The binder covered a stretch of β-strands and loops on a bacterial DUF3127 domain-containing protein. This surface mixed tryptophan and tyrosine rings with charged side chains, and it took in the target's acidic tail, which ended in a few hydrophobic residues.

Target sequence: MDISGKIIQFLQVQSGQGKNGTWKKQEFILETGDNYPKKVCIAVWGDKIDMGSFKTGDLVDVSFDVESREYNGRWYTDVKAWKMAPKGGGGNSSAPVPGNNSNFNTMPGTFEASSGGDDDLPF

Starting binder sequence: SPPPPGASDREIYNAVTIFFNMERDVRNRGDRQALRDMRDIIDWLRRAGADPELVRRLERLYREVQ

Predicted complex (target, then binder):
């Protein structure tokens, strides 16, 4: 899935130690829509996106996945970026980045059946 | 309450994700259930043996919004 907008805020970086090295998460707020602006909180996990190359005010194209988890009768939805680029003058608003149809194997969620394994956190 | 087993990296990751969503509900709409659930997540992480610096940071955030 793809969305475009302006970065209006970076949230605090969170990190910790895991069995496969340090895990890292940073969220940012994307404002989209011109006449009826909407705000989307988007999470970036690991180091696959260089968040240091972006700043508040940047116009960006974000490729993302959406997943929800339940806790105590409430569903919490996470919008997770896996690619970001400056909003290009390149013409097509979509670099079509398919490939998310096979994403059930490494998503941060409890619906995966794979138990061993595990290089799961950077993802 | 039953003691949790040692948490996997995936379980810690999921708890952190949910905690920050709860924090937003508290900040944006004063959601008292989310606030109570934030406390529960911190307690779970502490019992599970999560990184003590992570737990301290989450406790600070919890105190800032209660």
């Amino acid at each position: 899935m793809d969305i475009s907008g302006k970065i209006i805020q970076f949230l605090q970086v969170q990190s910790g130690q895991g069995k496969n090295g340090t895990w890292k998460k940073q969220e940012f707020i994307l404002e989209t829509g011109d006449n009826y602006p909407k705000k989307v909180c988007i999470a970036v996990w690991g180091d696959k996106i260089d968040m240091g190359s972006f700043k508040t005010g940047d116009l960006v194209d974000v490729s993302f996945d959406v997943e929800s988890r339940e806790y105590n009768g409430r569903w919490y939805t996470d919008v997770k970026a896996w690619k970001m680029a400056p909003k290009g003058g390149g013409g097509n608003s979509s670099a079509p980045v398919p490939g998310n149809n096979s994403n059930f194997n490494t998503m941060p969620g409890t619906f995966e059946a794979s138990s061993g394994g595990d290089d799961d956190l950077p993802f | 309450s039953p003691p949790p087993p040692g948490a996997s990296d995936r379980e810690i990751y999921n708890a952190v994700t949910i905690f920050f969503n709860m924090e937003r509900d508290v900040r944006n709409r004063g959601d008292r259930q989310a606030l109570r659930d934030m406390r529960d997540i911190i307690d779970w992480l502490r019992r599970a043996g999560a990184d003590p610096e992570l737990v301290r940071r989450l406790e600070r955030l919890y105190r800032e919004v209660q």

The binder was a 66-residue minibinder with three helices, the first of which made most of the starting contacts. Each candidate added one mutation to the incumbent, the best design so far, and was compared with it. All structures and effects on binding were computed, not measured, and may be mistaken.

## Candidate 1: N21H

Binder Asn21, in helix 1, rested against target Tyr76. With N21H, predicted binding improved, and the candidate became the incumbent. Histidine kept the same partner, so the gain may have come from its ring fitting the tyrosine better than a small amide did.

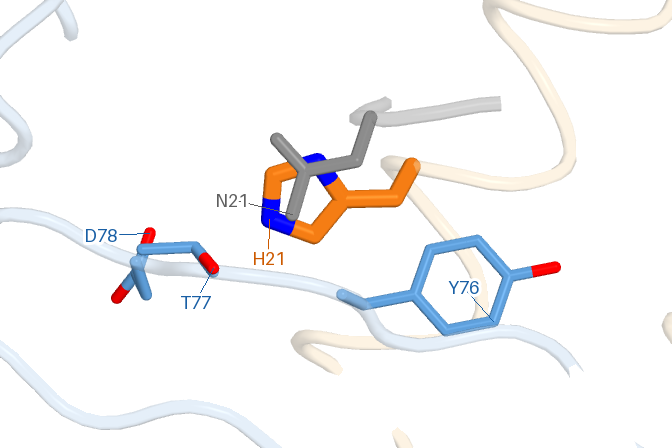
N21H is shown with the old side chain in gray, the new one in orange, and target Tyr76, Thr77 and Asp78 in blue. Only one of the repeated predictions is pictured each time, with dashes for its possible hydrogen bonds; the discussion ignores those that don't recur across predictions.

## Candidate 2: V16Y

V16Y enlarged a helix 1 valine that leaned on target Trp23. Predicted binding was essentially unchanged, and valine stayed. Tyrosine met the same tryptophan, and its extra bulk apparently added little.

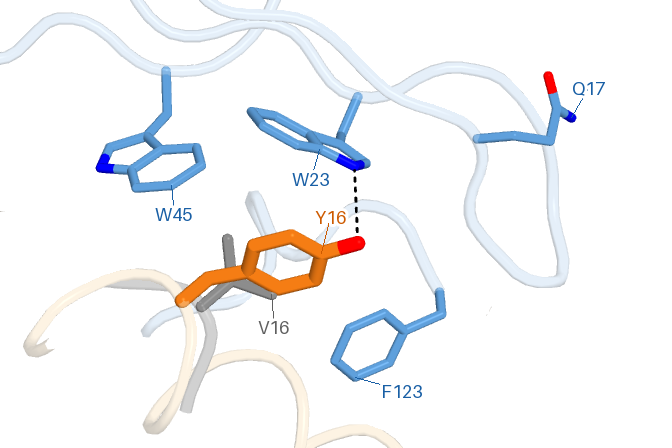
V16Y is shown with target Gln17, Trp23, Trp45 and Phe123.

## Candidate 3: R24K

Binder Arg24, in helix 1, formed a salt bridge with target Glu27. The R24K candidate ranked about level with the incumbent and was set aside. Lysine preserved the bridge, suggesting that either positive side chain could serve. New contacts from binder Thr17 to target Trp45 and from binder His21 to target Asp78 brought no evident advantage.

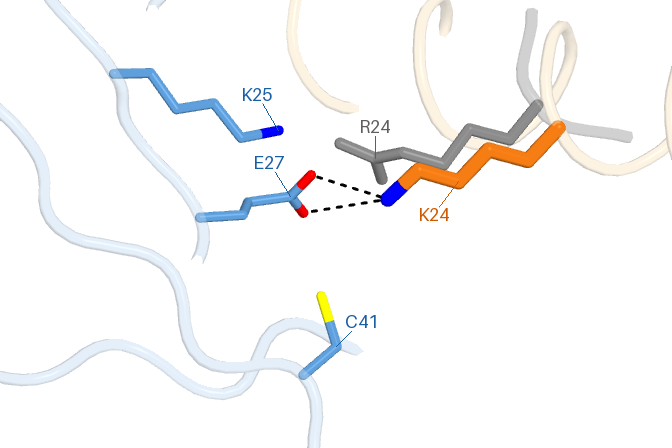
R24K appears beside target Lys25, Glu27 and Cys41.

## Candidate 4: R10K

Near the start of helix 1, the incumbent's Arg10 only grazed target Leu121. R10K left computed binding about where it was and was not kept. Lysine settled against Leu121, the binder shifted, and its Thr17 reached target Trp45, without any clear net benefit.

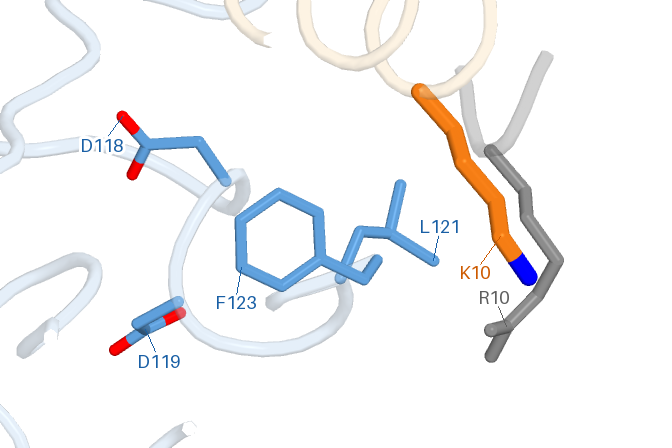
R10K is drawn with target Asp118, Asp119, Leu121 and Phe123.

## Candidate 5: E53R

E53R reversed the charge of a helix 3 glutamate that had no lasting contact with the target. The ranking hardly moved, so glutamate remained. Arginine merely brushed target Gln17, probably too lightly to matter.

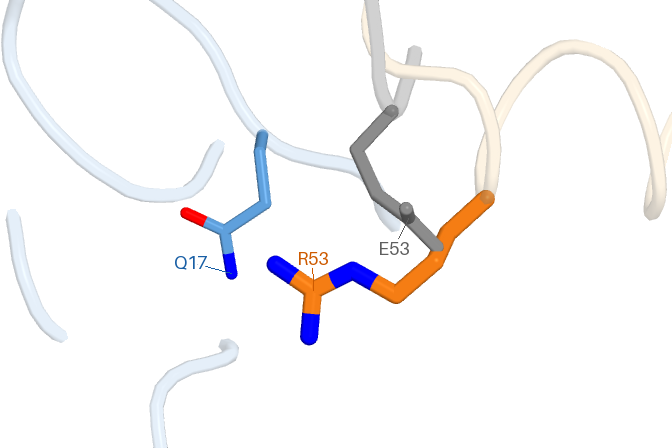
E53R is shown with target Gln17.

## Candidate 6: M22H

Binder Met22, in helix 1, lay against target Tyr71 and Tyr76. M22H was predicted to diminish binding greatly and was discarded. The binder could no longer be placed reliably, so its new contacts were unknown. The tyrosine pair plausibly suited a flexible, nonpolar chain better than a rigid, polar ring at this position.

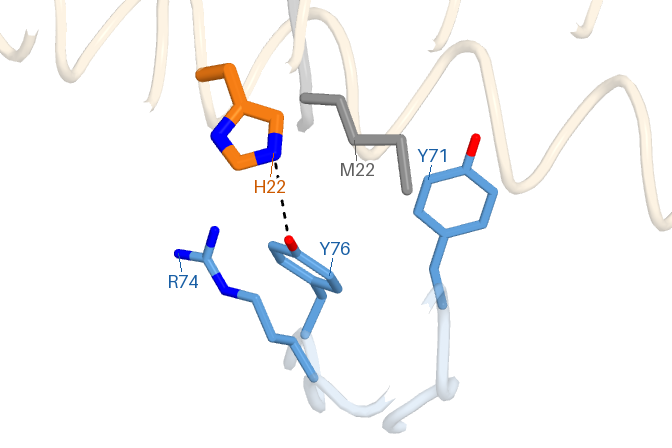
M22H appears with target Tyr71, Arg74 and Tyr76.

## Candidate 7: V16R

V16R put a positive charge in place of the binder valine beside target Trp23. Computed binding went down, and valine was retained. Arginine touched both Trp23 and target Phe123. Since bulky tyrosine had been tolerated, the likelier cost was partly burying a charge among aromatic rings.

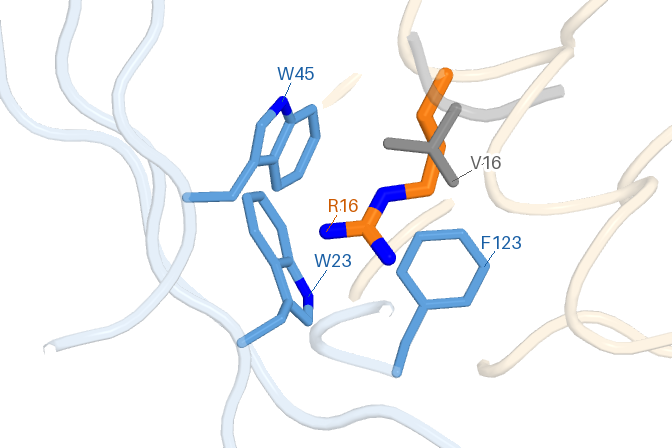
V16R is drawn with target Trp23, Trp45 and Phe123.

## Candidate 8: R10V

R10V exchanged the binder arginine that skimmed target Leu121 for a short, uncharged side chain. Predicted binding held steady, and the incumbent stood. Valine made no persistent target contact, which suggested that position 10 contributed little in this incumbent.

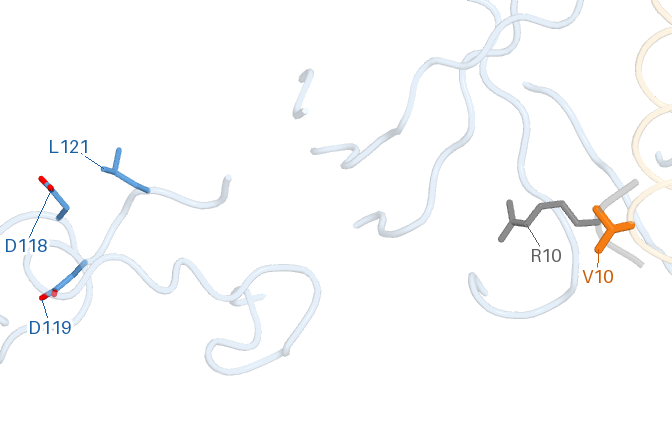
R10V is shown with target Asp118, Asp119 and Leu121.

## Candidate 9: I18M

Binder Ile18, midway along helix 1, touched target Arg69, Tyr71 and Tyr76. I18M made no appreciable difference to predicted binding and was dropped. In a shifted pose, methionine lost Arg69 but kept both tyrosines, which seemed to accept either nonpolar chain.

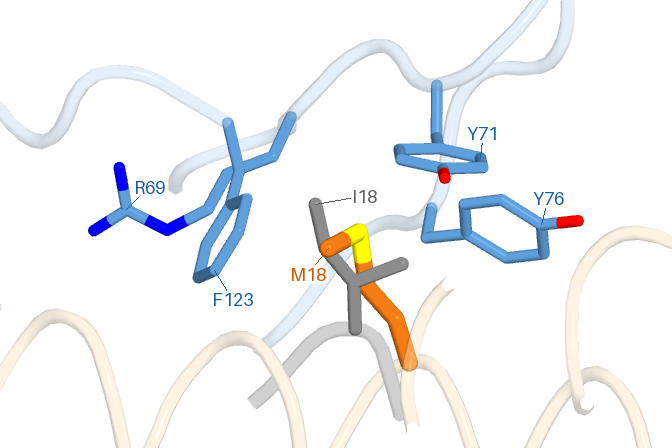
I18M appears with target Arg69, Tyr71, Tyr76 and Phe123.

## Candidate 10: R57S

R57S shortened a helix 3 arginine that hydrogen-bonded to the backbone of target Ser15. The candidate was predicted to bind more tightly and took over as incumbent, carrying N21H+R57S.

Serine bonded instead to the backbone of target Gln17 and nestled against target Trp23. Binder Asp51 now touched target Gly18, and binder Leu54 formed a backbone-to-backbone hydrogen bond with target Gln17. The smaller side chain probably let helix 3 approach this strand closely enough for the main chains to pair.

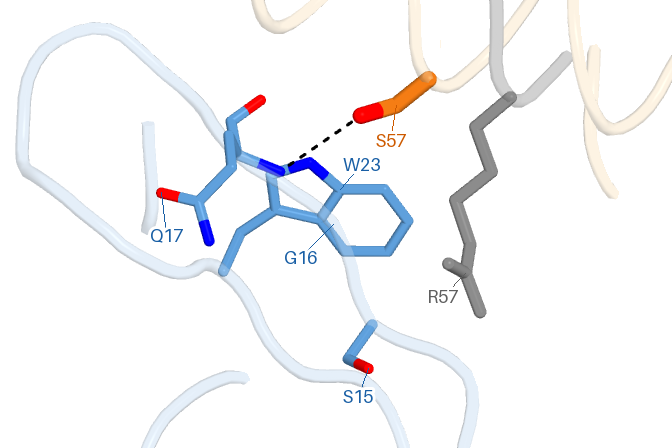
R57S is shown with target Ser15, Gly16, Gln17 and Trp23.

## Candidate 11: R10E

In the new incumbent, binder Arg10 formed a salt bridge with target Glu67 and touched target Asp118 and Leu121. Reversing its charge with R10E reduced predicted binding, so arginine stayed. Glutamate sat close to the like charge of Glu67, and binder Tyr13 lost target Pro122 and Phe123. Lysine and valine had been tolerated, though in an earlier incumbent, so repulsion seemed a better explanation than a strict need for arginine.

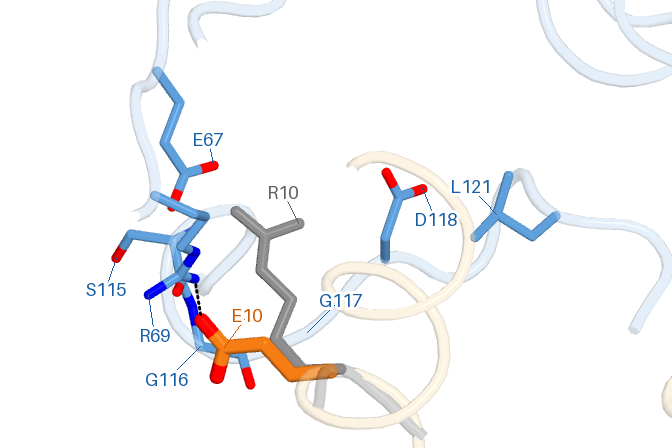
R10E is drawn with target residues including Glu67, Arg69, Asp118 and Leu121.

## Candidate 12: Y13D

Binder Tyr13, in helix 1, lay among target Trp45, Leu121, Pro122 and Phe123. With Y13D, computed binding went down sharply, and the mutation was rejected. Aspartate retained only Phe123, and binder Arg10 lost target Leu121. The large ring had probably filled a hydrophobic cluster between strand and tail, where a short, charged group was poorly suited.

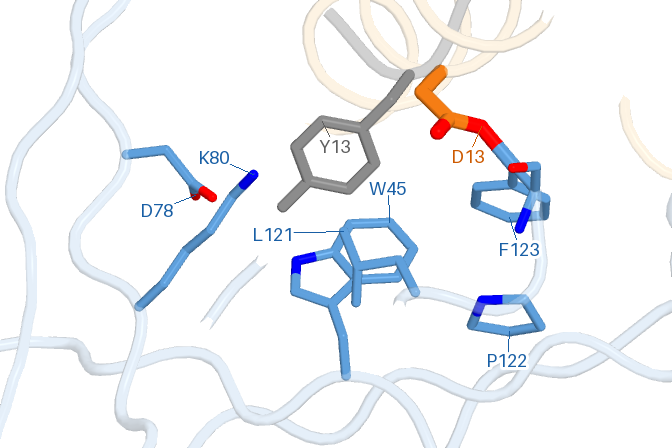
Y13D appears with target residues including Trp45, Leu121, Pro122 and Phe123.

## Candidate 13: L54Y

Binder Leu54, in helix 3, touched target Trp23 and Phe123 while its backbone bonded to that of target Gln17. The L54Y candidate ranked lower and was not kept. Tyrosine held only Trp23, and the binder moved. Its Asp9 lost a salt bridge to target Lys19, its Tyr13 lost target Leu121, and its Val16 lost target Phe123. The ring may have been too large for the space that leucine filled.

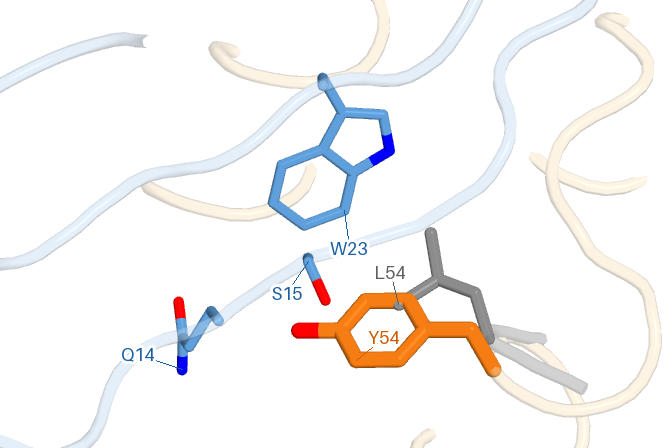
L54Y is shown with target Gln14, Ser15 and Trp23, with the old binder laid onto the new pose.

## Candidate 14: E23R

Binder Glu23, in helix 1, made only glancing contact with target Gln14. E23R was predicted to boost binding, and the incumbent became N21H+E23R+R57S.

Arginine likewise only grazed Gln14. Elsewhere, binder Arg60 gained a hydrogen bond to the backbone of target Ser15, but binder Arg29 approached the like charge of target Arg74, and binder Arg10 no longer rested on target Asp118 and Leu121. These mixed changes did not clearly explain the gain.

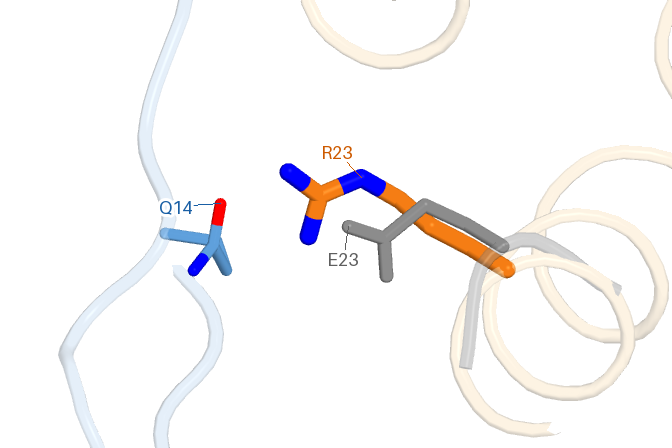
E23R is drawn with target Gln14.

## Candidate 15: D40M

D40M replaced a helix 2 aspartate that scarcely reached target Tyr71. Predicted binding stayed much the same, and aspartate remained. Methionine only skimmed target Tyr71 and Asn72, presumably burying too little surface to help.

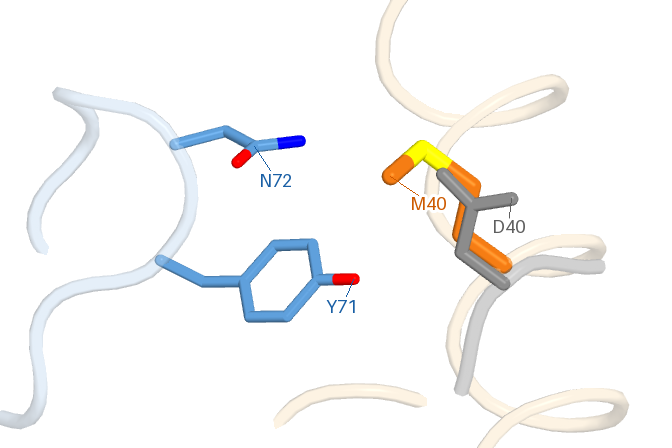
D40M appears with target Tyr71 and Asn72.

## Candidate 16: S57E

Binder Ser57 bonded to the backbone of target Gln17 and touched target Trp23. The S57E candidate was predicted to bind far more weakly and was discarded. Glutamate lost both contacts and lay against target Gly16. Binder Thr17 gained target Asp78, and binder Asp51 bonded to the backbone of target Lys19, but these did not compensate. With both arginine and glutamate ranking below serine, the site appeared to favor a small hydrogen-bonding side chain over a long, charged one.

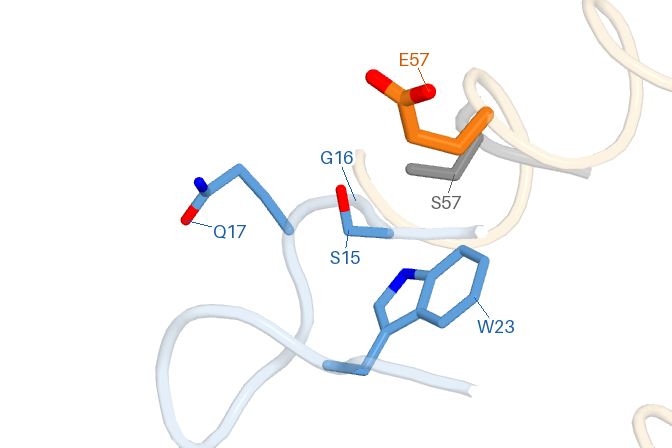
S57E is shown with target Ser15, Gly16, Gln17 and Trp23.

## Candidate 17: V16M

V16M lengthened the binder's Val16, which by now rested on target Phe123. Computed binding showed no real change, so valine stayed. Methionine reached target Trp23, Trp45 and Phe123, while binder Ile12 gained Phe123 and binder Thr17 gained Trp45. As with tyrosine, a larger uncharged residue seemed acceptable, but wider contact did not by itself raise the ranking.

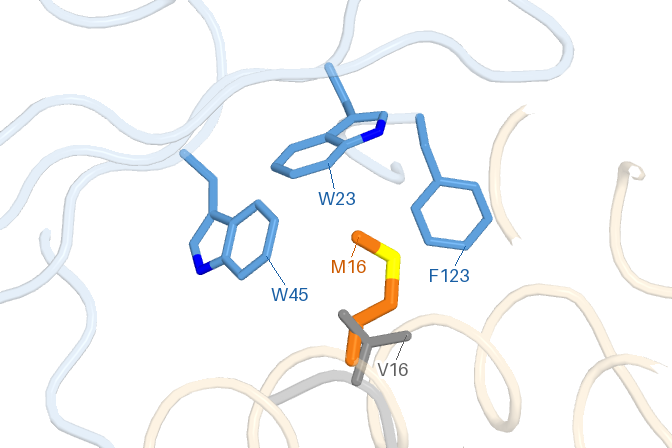
V16M is drawn with target Trp23, Trp45 and Phe123.

## Candidate 18: D25L

Binder Asp25, in helix 1, lightly brushed target Tyr76. With D25L, computed binding went up, and the mutation was kept.

Leucine itself had no stable target contact. Binder Thr17 gained target Arg69 and binder His21 gained target Asp78, although His21 lost a hydrogen bond to the backbone of target Thr77 and binder Met22 lost target Tyr71. One like-charge pair, binder Arg29 with target Arg74, gave way to another, binder Arg24 with target Lys25. Helix 1 may have settled differently, but the contacts left the cause uncertain.

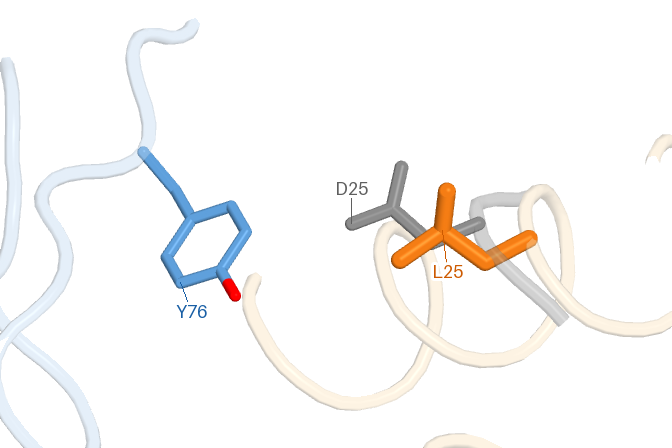
D25L appears with target Tyr76.

## The final design

The best design carried N21H+E23R+D25L+R57S. It was predicted to bind far more tightly than the starting design, and its interface was modelled with confidence.

Final binder sequence: SPPPPGASDREIYNAVTIFFHMRRLVRNRGDRQALRDMRDIIDWLRRAGADPELVRSLERLYREVQ

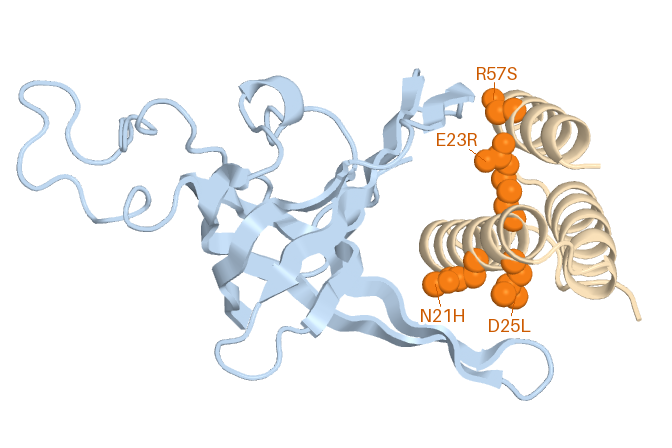
The final complex is shown with the target in pale blue, the binder in pale orange and the side chains of N21H+E23R+D25L+R57S as orange spheres.

## What the target wanted

The predictions favored a helix 1 that met the target's aromatic residues with nonpolar surface. Binder Tyr13 supplied a large ring for target Trp45 and the tail, while binder Ile18 and Met22 supplied nonpolar chains for the patch formed by target Tyr71 and Tyr76. Histidine was preferred to asparagine at binder position 21, where it finally touched target Tyr76 and hydrogen-bonded to target Asp78. On helix 3, the favored residues were Leu54 and a small Ser57, both bonded to the backbone of target Gln17. Arginine or lysine at binder position 24 paired with target Glu27, and binder Arg23 and Leu25 were favored for less evident reasons.

The predictions most strongly disfavored aspartate at binder position 13, histidine at 22 and glutamate at 57. They also argued against a positive charge at 16, a negative charge at 10 and a bulky ring at 54. Overall, they favored keeping charge out of the aromatic clusters and keeping helix 3 close to the target's backbone.